# Fitting an antibody to Ten1

Let's begin with an asparagine. It sits in a short loop of Ten1, a telomere protein from Schizosaccharomyces pombe, and both chains of our antibody Fv reach toward it. Around it lie lysines, arginines, aspartates and patches of hydrocarbon. Every structure and outcome here is computed, and none comes from an experiment.

Our target: MDSAKLIFINQINDCKDGQKLRFLGCVQSYKNGILRLIDGSSSVTCDVTVVLPDVSIQKHEWLNIVGRKRQDGIVDVLLIRSAVGINLPRYRQMVSERQKCD

Our starting antibody: VH: EVQLVQSGAEVKKPGASVKVSCKASGYNINRGFIHWVRQAPGQGLEWIGYIIPIFGKATYRRKFQGRVTMTADTSTSTVYMELSSLRSEDTAVYYCARISPITDTLGYWGQGTLVTVSS VL: DVQVTQSPSSLSASVGDRVTITCRSSQSLLDDYDPLDLSWYLHKPGKAPQLLIYEASKRASGVPDRFSGSGSGTDFTLTISSLQPEDFATYYCQQDKDDPWTFGQGTKVEIK

The predicted pose of the binder on its target:
Amino acid sequence: MDSAKLIFINQINDCKDGQKLRFLGCVQSYKNGILRLIDGSSSVTCDVTVVLPDVSIQKHEWLNIVGRKRQDGIVDVLLIRSAVGINLPRYRQMVSERQKCD
Amino acid sequence: EVQLVQSGAEVKKPGASVKVSCKASGYNINRGFIHWVRQAPGQGLEWIGYIIPIFGKATYRRKFQGRVTMTADTSTSTVYMELSSLRSEDTAVYYCARISPITDTLGYWGQGTLVTVSS
Amino acid sequence: DVQVTQSPSSLSASVGDRVTITCRSSQSLLDDYDPLDLSWYLHKPGKAPQLLIYEASKRASGVPDRFSGSGSGTDFTLTISSLQPEDFATYYCQQDKDDPWTFGQGTKVEIK
């Protein structure tokens, strides 16, 4: 039972290998089971193989991701949820406030 | 390091089947797709299809449907391609290849397996 | 099916020459995602194919600067700015916009 650490995409490379992470990202591309997400100038490459049968992904869609960081900085995705209609400024403030308690 | 190591060369008669193995190391085989590509003598590269190993789900080029079967044994980190009803034109080097997450195309290749079909 | 056709089928060149190989797709490879679905591979007999260029213009890891890719839509080019002894090989373009994935027929670069 490990909880996911709530982070921004630009913080992923500072996390430990195998760390369970939760983050929000905007779809840049999706092909061959590989999902590229951006948030501002930061990006992450995600392997979504294990969630493929039930995933519908569109460019520019915002997604909530749970996954594990690999040594090379790729995230092995465990869960995808759409974040349609999310208030980004409020979400970003919430993440920052939650991290103060970590 | 990611490596794909294939089984050795095979000599087969027309009408037989061949099963080529591709053992993956350096990554979790439950992540990513494995493609198969062949090259007949004097010919270019020809895509056969791919398998998603965690689900055992494969997609085949129409030309090969009905003759090709791809399977995975994730406990041994190995995928297989079996081609049945072999003909002389199936003589080729068969490669397995993995999608590289960085390039989102075939960045990692096995060493190739020569399959010779002759009477 | 999307077909890709290379030109020339073969060429002879000397070390130090500039080499240009073209690839034409039967359909546009542009899509709503930014990456172009066109790759270039190097292949020598007895060895596995080696990815050189992906997304039309990006060099794969470890690929020397002398290799460059360009083009968009239906017309693509691989350029080797100064041919080296190890570059004598067969080169393939490949599209992965649609199944089936297809390779060009290959361009054999031979020593003059």

Antibody residues carry HC or LC, for heavy or light chain, and are numbered sequentially along each chain. Unprefixed residues belong to Ten1. We compare each candidate with the parent, the best design so far.

## 1. HC R31L/P101Y

HC Arg31 forms a salt bridge with Asp47, hydrogen-bonds to the Asp47 and Val77 backbones, and touches Val50 and Asp76. HC Pro101 rests on Ile34 and Ile74, with a backbone hydrogen bond to Arg36.

Swapping both leaves the ranking about level, so the parent stays. The leucine keeps only a contact with Asp47, while the tyrosine retains the proline's partners and adds hydrogen bonds to Asp47 and Arg70. A gain may be cancelling a loss.

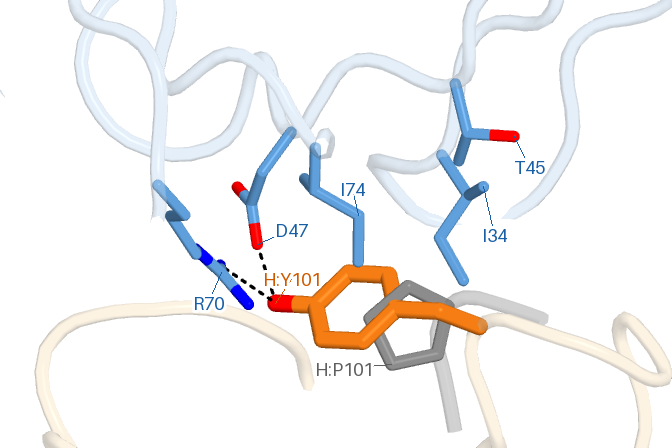
HC P101Y, with the old side chain gray, the new one orange, and Ten1's Ile34, Asp47, Arg70 and Ile74 blue. Each close-up shows one of several predicted models, with close polar atoms joined by dashes; the description keeps to bonds found in a majority of the models.

## 2. HC I102Y and LC Y33W

HC Ile102 makes a backbone hydrogen bond to Arg36, and LC Tyr33 lies against Gln28, Ser29 and Lys59. Both get larger side chains.

This candidate ranks lower. HC Tyr102 leaves Arg36 to touch Ile74 and hydrogen-bond to Asp72, and the tryptophan adds Val27. HC Pro101 also slips off Ile34. We cannot yet say which swap is responsible.

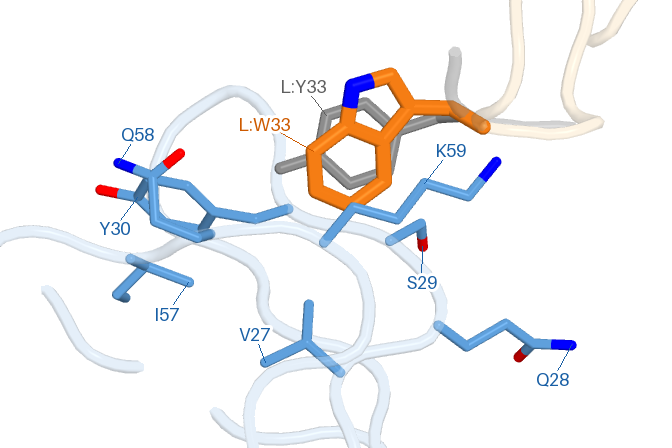
LC Y33W beside Val27, Gln28, Ser29 and Lys59.

## 3. HC I102Y

Now take HC I102Y alone, again replacing the isoleucine whose backbone bonds to Arg36.

Predicted binding hardly changes. We see the same trade of Arg36 for Asp72 and Ile74, apparently an even one. That points to the tryptophan, alone or in combination, as the source of the previous loss.

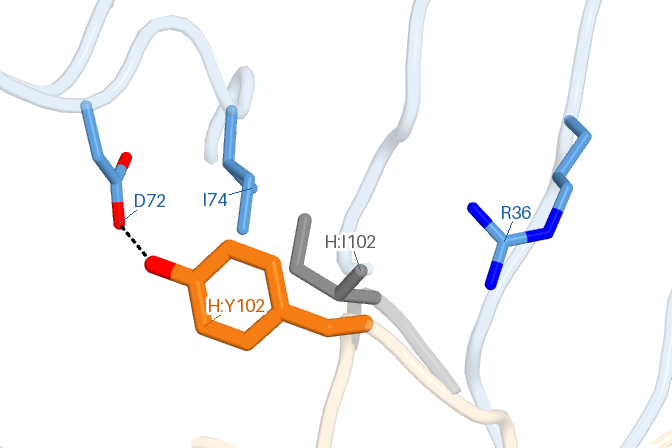
HC I102Y with Arg36, Asp72 and Ile74.

## 4. LC Y33F

Here LC Tyr33, the ring against Gln28, Ser29 and Lys59, loses its hydroxyl.

The candidate ties with the parent and is not kept. Phenylalanine holds Ser29 and Lys59 and exchanges Gln28 for Val27, Tyr30 and Gln58. The hydroxyl seems dispensable.

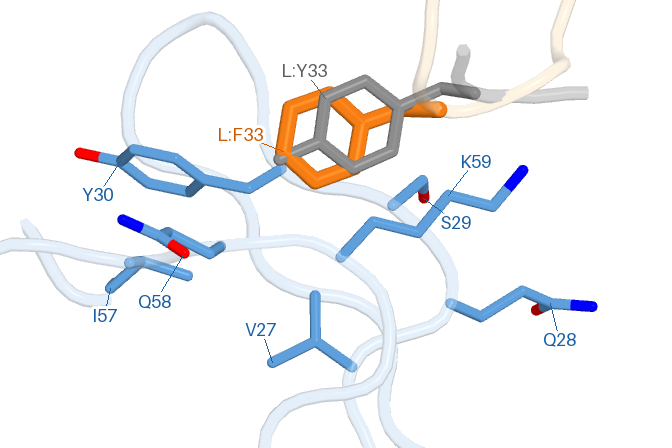
LC Y33F among Val27, Ser29, Tyr30, Gln58 and Lys59.

## 5. LC D32S/Y33F

The same ring swap comes with serine in place of LC Asp32, which makes a backbone hydrogen bond to Lys59.

We get no clear predicted gain or loss. The serine only grazes Lys59, but LC Phe33 now supplies a backbone bond to it, which may compensate.

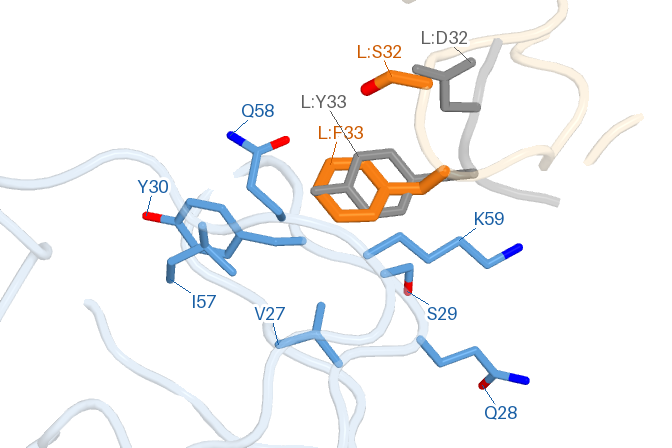
LC D32S/Y33F near Ser29, Tyr30, Gln58 and Lys59.

## 6. HC F55Y and LC Y33F

This time LC Y33F is paired with an added hydroxyl on HC Phe55, which sits on Val50 and Pro53.

The modelled interaction gets weaker. HC Tyr55 hydrogen-bonds to the Thr49 and Val50 backbones and touches Leu52, but HC Phe33 loses Leu52 and HC Arg31 loses Val77. LC Phe33 shifts to Lys59 and His60. Since LC Y33F alone is neutral, the new hydroxyl is our suspect: satisfying it may pull its neighbours out of place.

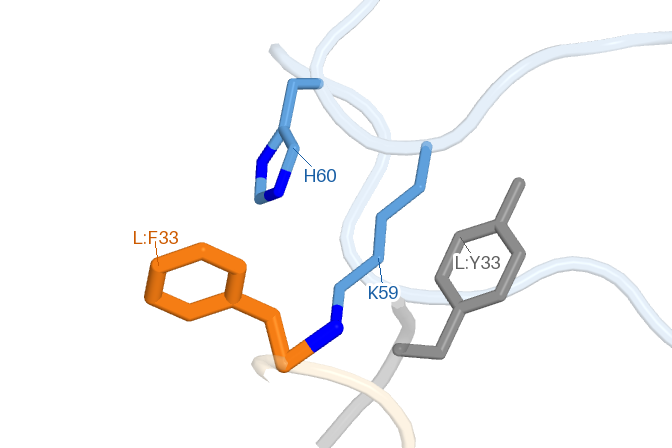
LC Y33F by Lys59 and His60, with the old binder laid onto the new pose.

## 7. HC F33S

HC Phe33 covers Asn32, our opening asparagine, along with Gly33 and Leu52. Serine replaces that ring with a small polar group.

The predicted loss is large, and the antibody can no longer be placed reliably on Ten1. We have no trustworthy new contacts to read, but the ring probably helps seat the whole interface.

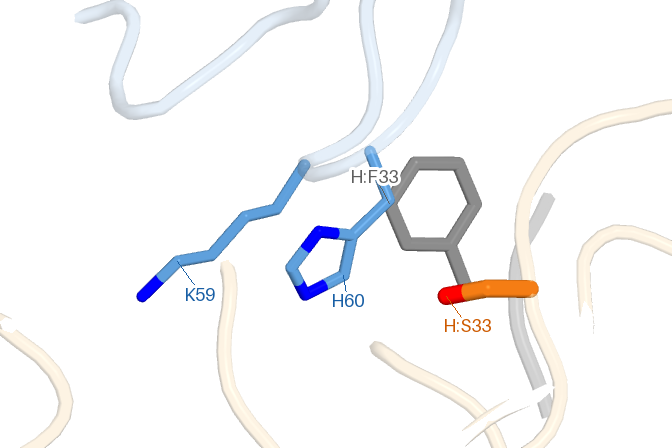
HC F33S with Lys59 and His60, the old binder superimposed on the new pose.

## 8. HC R31S

Next, serine replaces HC Arg31, with its salt bridge to Asp47 and its bonds to the Asp47 and Val77 backbones.

This one ranks far lower. Serine manages just a hydrogen bond to Asp47, and HC Phe55 leaves Val50 and Pro53. Arginine's reach and charge both seem to matter, which supports the idea that HC Tyr101 masks a loss in candidate 1.

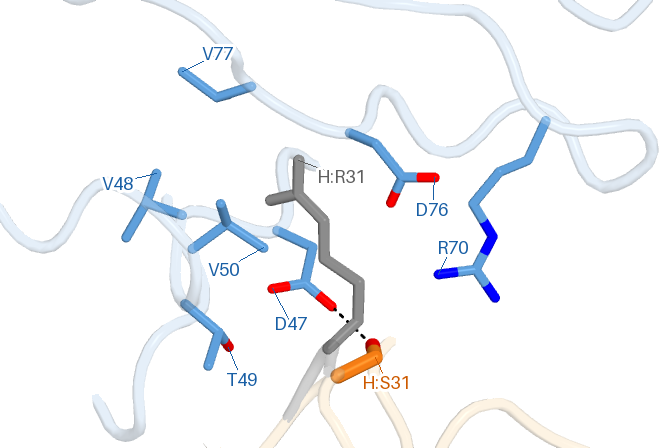
HC R31S facing Asp47, Val50, Asp76 and Val77.

## 9. HC P101Y and LC D37W

HC Pro101, on Ile34 and Ile74, becomes tyrosine again. LC Asp37, salt-bridged to Lys31, becomes tryptophan.

The ranking holds steady. The tyrosine again bonds to Asp47 and Arg70, while the tryptophan touches Lys31 but cannot pair with its charge. The new bonds may simply offset the missing salt bridge.

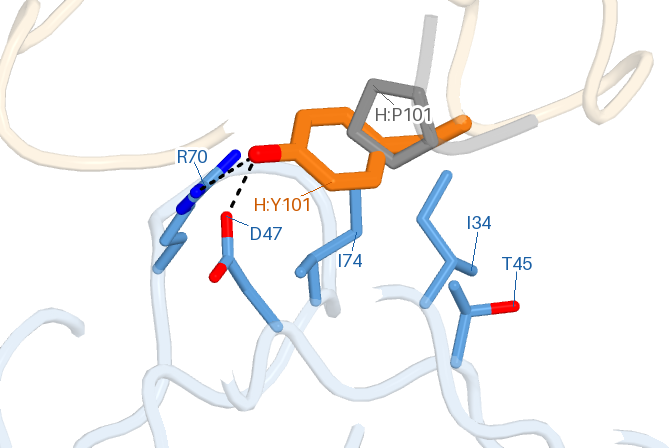
HC P101Y among Ile34, Thr45, Asp47, Arg70 and Ile74.

## 10. HC D104L

HC Asp104 leans on Lys31 and Ile34 and hydrogen-bonds to Asn32 through both backbone and side chain. Leucine offers similar branching without the charge.

The modelled interaction is about as strong as before. Leucine keeps only Ile34, HC His35 picks up Asn32, and HC Arg31 loses its salt bridge to Asp47. The aspartate looks replaceable, though these rearrangements cloud the comparison.

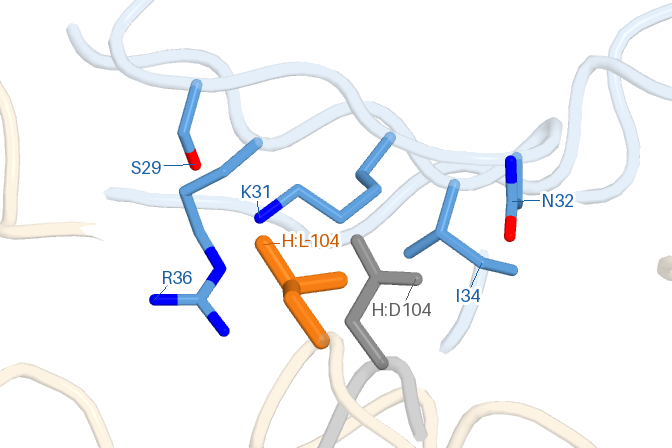
HC D104L beside Lys31, Asn32, Ile34 and Arg36.

## 11. HC T105I and LC Y33F/P35E

HC Thr105 has no lasting contact with Ten1, LC Tyr33 lies on Gln28, Ser29 and Lys59, and LC Pro35 touches Ser29. All three change together.

The result is a predicted gain, and this becomes the parent. LC Glu35 hydrogen-bonds to Ser29. LC Phe33 spreads across Val27, Ser29, Tyr30, Ile57, Gln58 and Lys59, with a backbone bond to Lys59, while HC Ile105 only brushes Asn32. The light-chain loop may fit more snugly, but LC Y33F alone is neutral, so we credit the set.

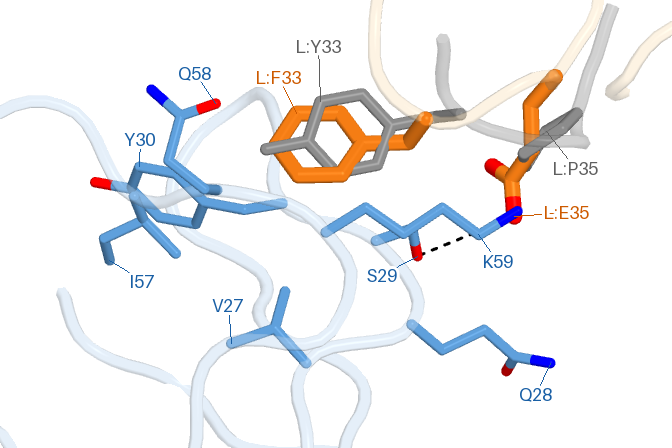
LC Y33F/P35E against Val27, Ser29, Tyr30, Ile57 and Lys59.

## 12. HC S100I and LC W101L

HC Ser100, which makes no consistent target contact, becomes isoleucine. LC Trp101, resting against Asn32, becomes leucine.

The ranking falls steeply, and no dependable binding arrangement emerges. Removing a ring from Asn32 recalls candidate 7, but the isoleucine could also distort its own loop. We cannot separate the two.

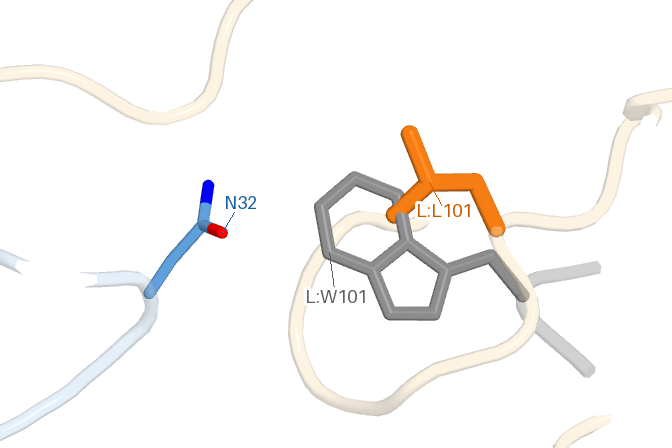
LC W101L next to Asn32.

## 13. HC D104G

In this parent, HC Asp104 touches Lys31 and Ile34, makes a backbone bond to Asn32, and forms a salt bridge with Arg36. Glycine removes the side chain entirely.

The modelled interaction gets stronger, and we carry the glycine forward. Only the backbone bond to Asn32 remains, so the contacts do not explain the gain. Perhaps burying the carboxylate costs more than it returns. Leucine, neutral in the earlier parent, may have offset that relief by disturbing other contacts.

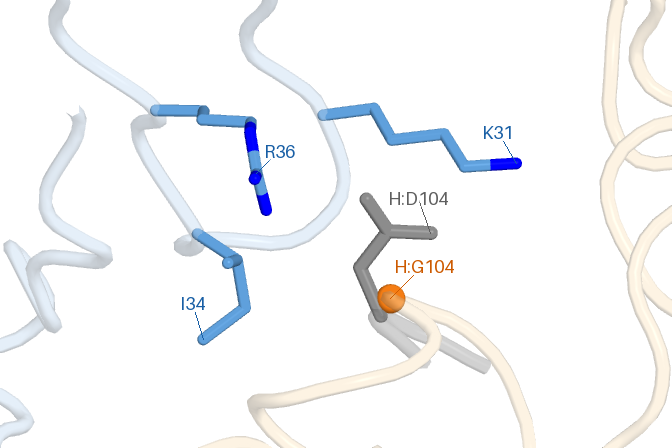
HC D104G with Lys31, Ile34 and Arg36.

## 14. HC R31N/G32Y

HC Arg31 still engages Asp47, Val50, Asp76 and Val77, and HC Gly32 makes a backbone bond to Thr49. They become asparagine and tyrosine.

A large predicted loss follows. The asparagine touches Asp47 and takes over the Thr49 bond, and the tyrosine reaches Ile34 and hydrogen-bonds to Arg70. But the Asp47 salt bridge is gone, and the heavy-chain rings release Gly33, Val50 and Leu52. Losing arginine is a plausible cause, though tyrosine's bulk may contribute.

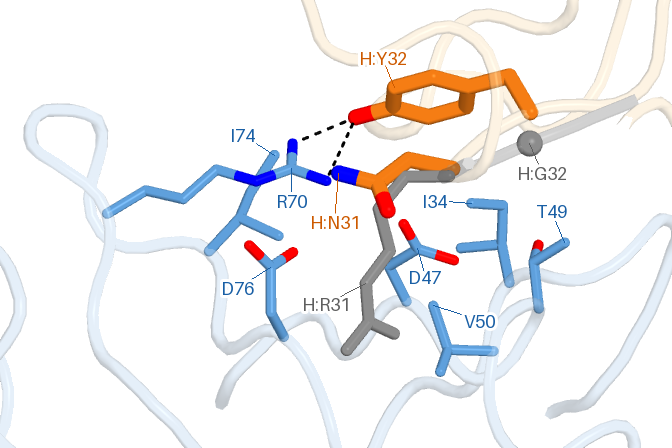
HC R31N/G32Y near Ile34, Asp47, Thr49 and Arg70.

## 15. LC D32S

LC Asp32, which now only skims Lys59, is swapped for serine on its own.

The two designs rank about equally, and the parent stays. Serine is just as loosely engaged, suggesting that this side chain contributes little.

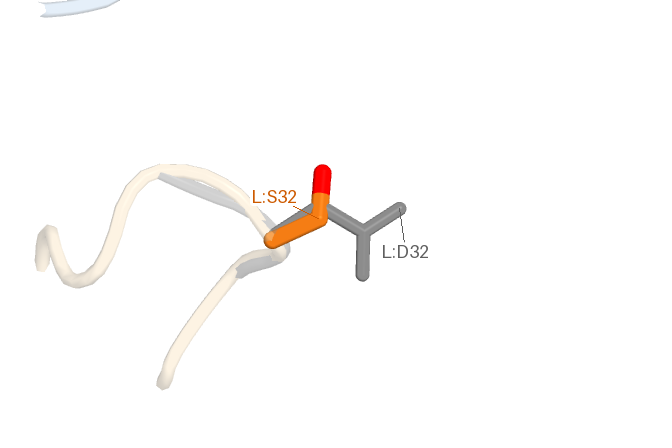
LC D32S, with no Ten1 residue near enough to draw.

## 16. HC G104K and LC D99N

HC Gly104, with only its backbone bond to Asn32, becomes lysine. LC Asp99, which has no stable target partner, becomes asparagine.

The candidate ranks slightly higher, and both swaps are kept. Lysine preserves the backbone bond, lies along Lys31, Ile34 and Arg36, and hydrogen-bonds to Ser29. Repulsion from nearby Arg36 may limit the benefit. LC Asn99 remains out of steady contact, but we cannot exclude an indirect contribution.

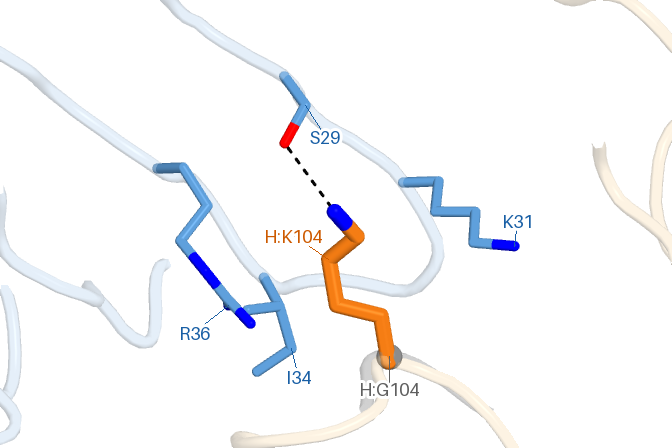
HC G104K alongside Ser29, Lys31, Ile34 and Arg36.

## What Ten1 asks of a binder

Candidate 16 is our best design. It carries HC D104K/T105I and LC Y33F/P35E/D99N, ranks far above the start, and has a confidently predicted interface.

Its sequence: VH: EVQLVQSGAEVKKPGASVKVSCKASGYNINRGFIHWVRQAPGQGLEWIGYIIPIFGKATYRRKFQGRVTMTADTSTSTVYMELSSLRSEDTAVYYCARISPITKILGYWGQGTLVTVSS VL: DVQVTQSPSSLSASVGDRVTITCRSSQSLLDDFDELDLSWYLHKPGKAPQLLIYEASKRASGVPDRFSGSGSGTDFTLTISSLQPEDFATYYCQQDKDNPWTFGQGTKVEIK

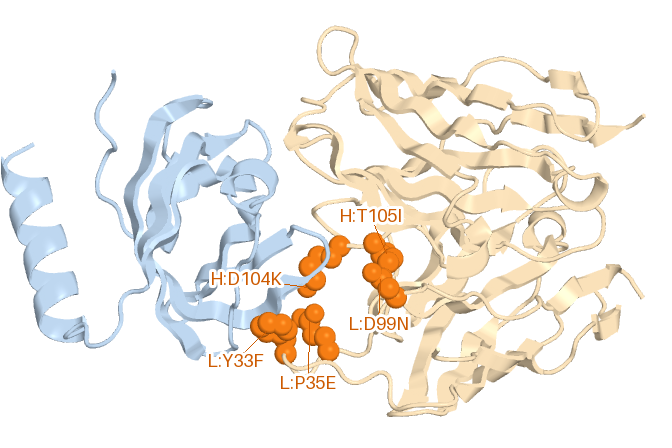
The final complex, with Ten1 pale blue, the antibody pale orange, and side chains that differ from the start as orange spheres.

So what do the predictions favor? They favor keeping two apparent anchors: long, positive HC Arg31 at Asp47 and the nearby backbone, and aromatic HC Phe33 over Asn32, Gly33 and Leu52. LC Trp101 is worth preserving against Asn32 too, although it is never changed alone.

Around that centre, the best model pairs LC Asp34 with Lys59, and LC Asp37 and LC Asp96 with Lys31. It places LC Phe33 and LC Glu35 at Ser29, a combination favored together with HC Ile105. At HC position 104, the favored designs keep the backbone bond to Asn32 and use glycine or lysine in place of the acid.

The predictions argue against shrinking the anchors and, less firmly, against a hydroxyl on HC Phe55 or tryptophan at LC position 33. When a swap adds a hydrogen bond on this surface, check what its neighbours give up to make room.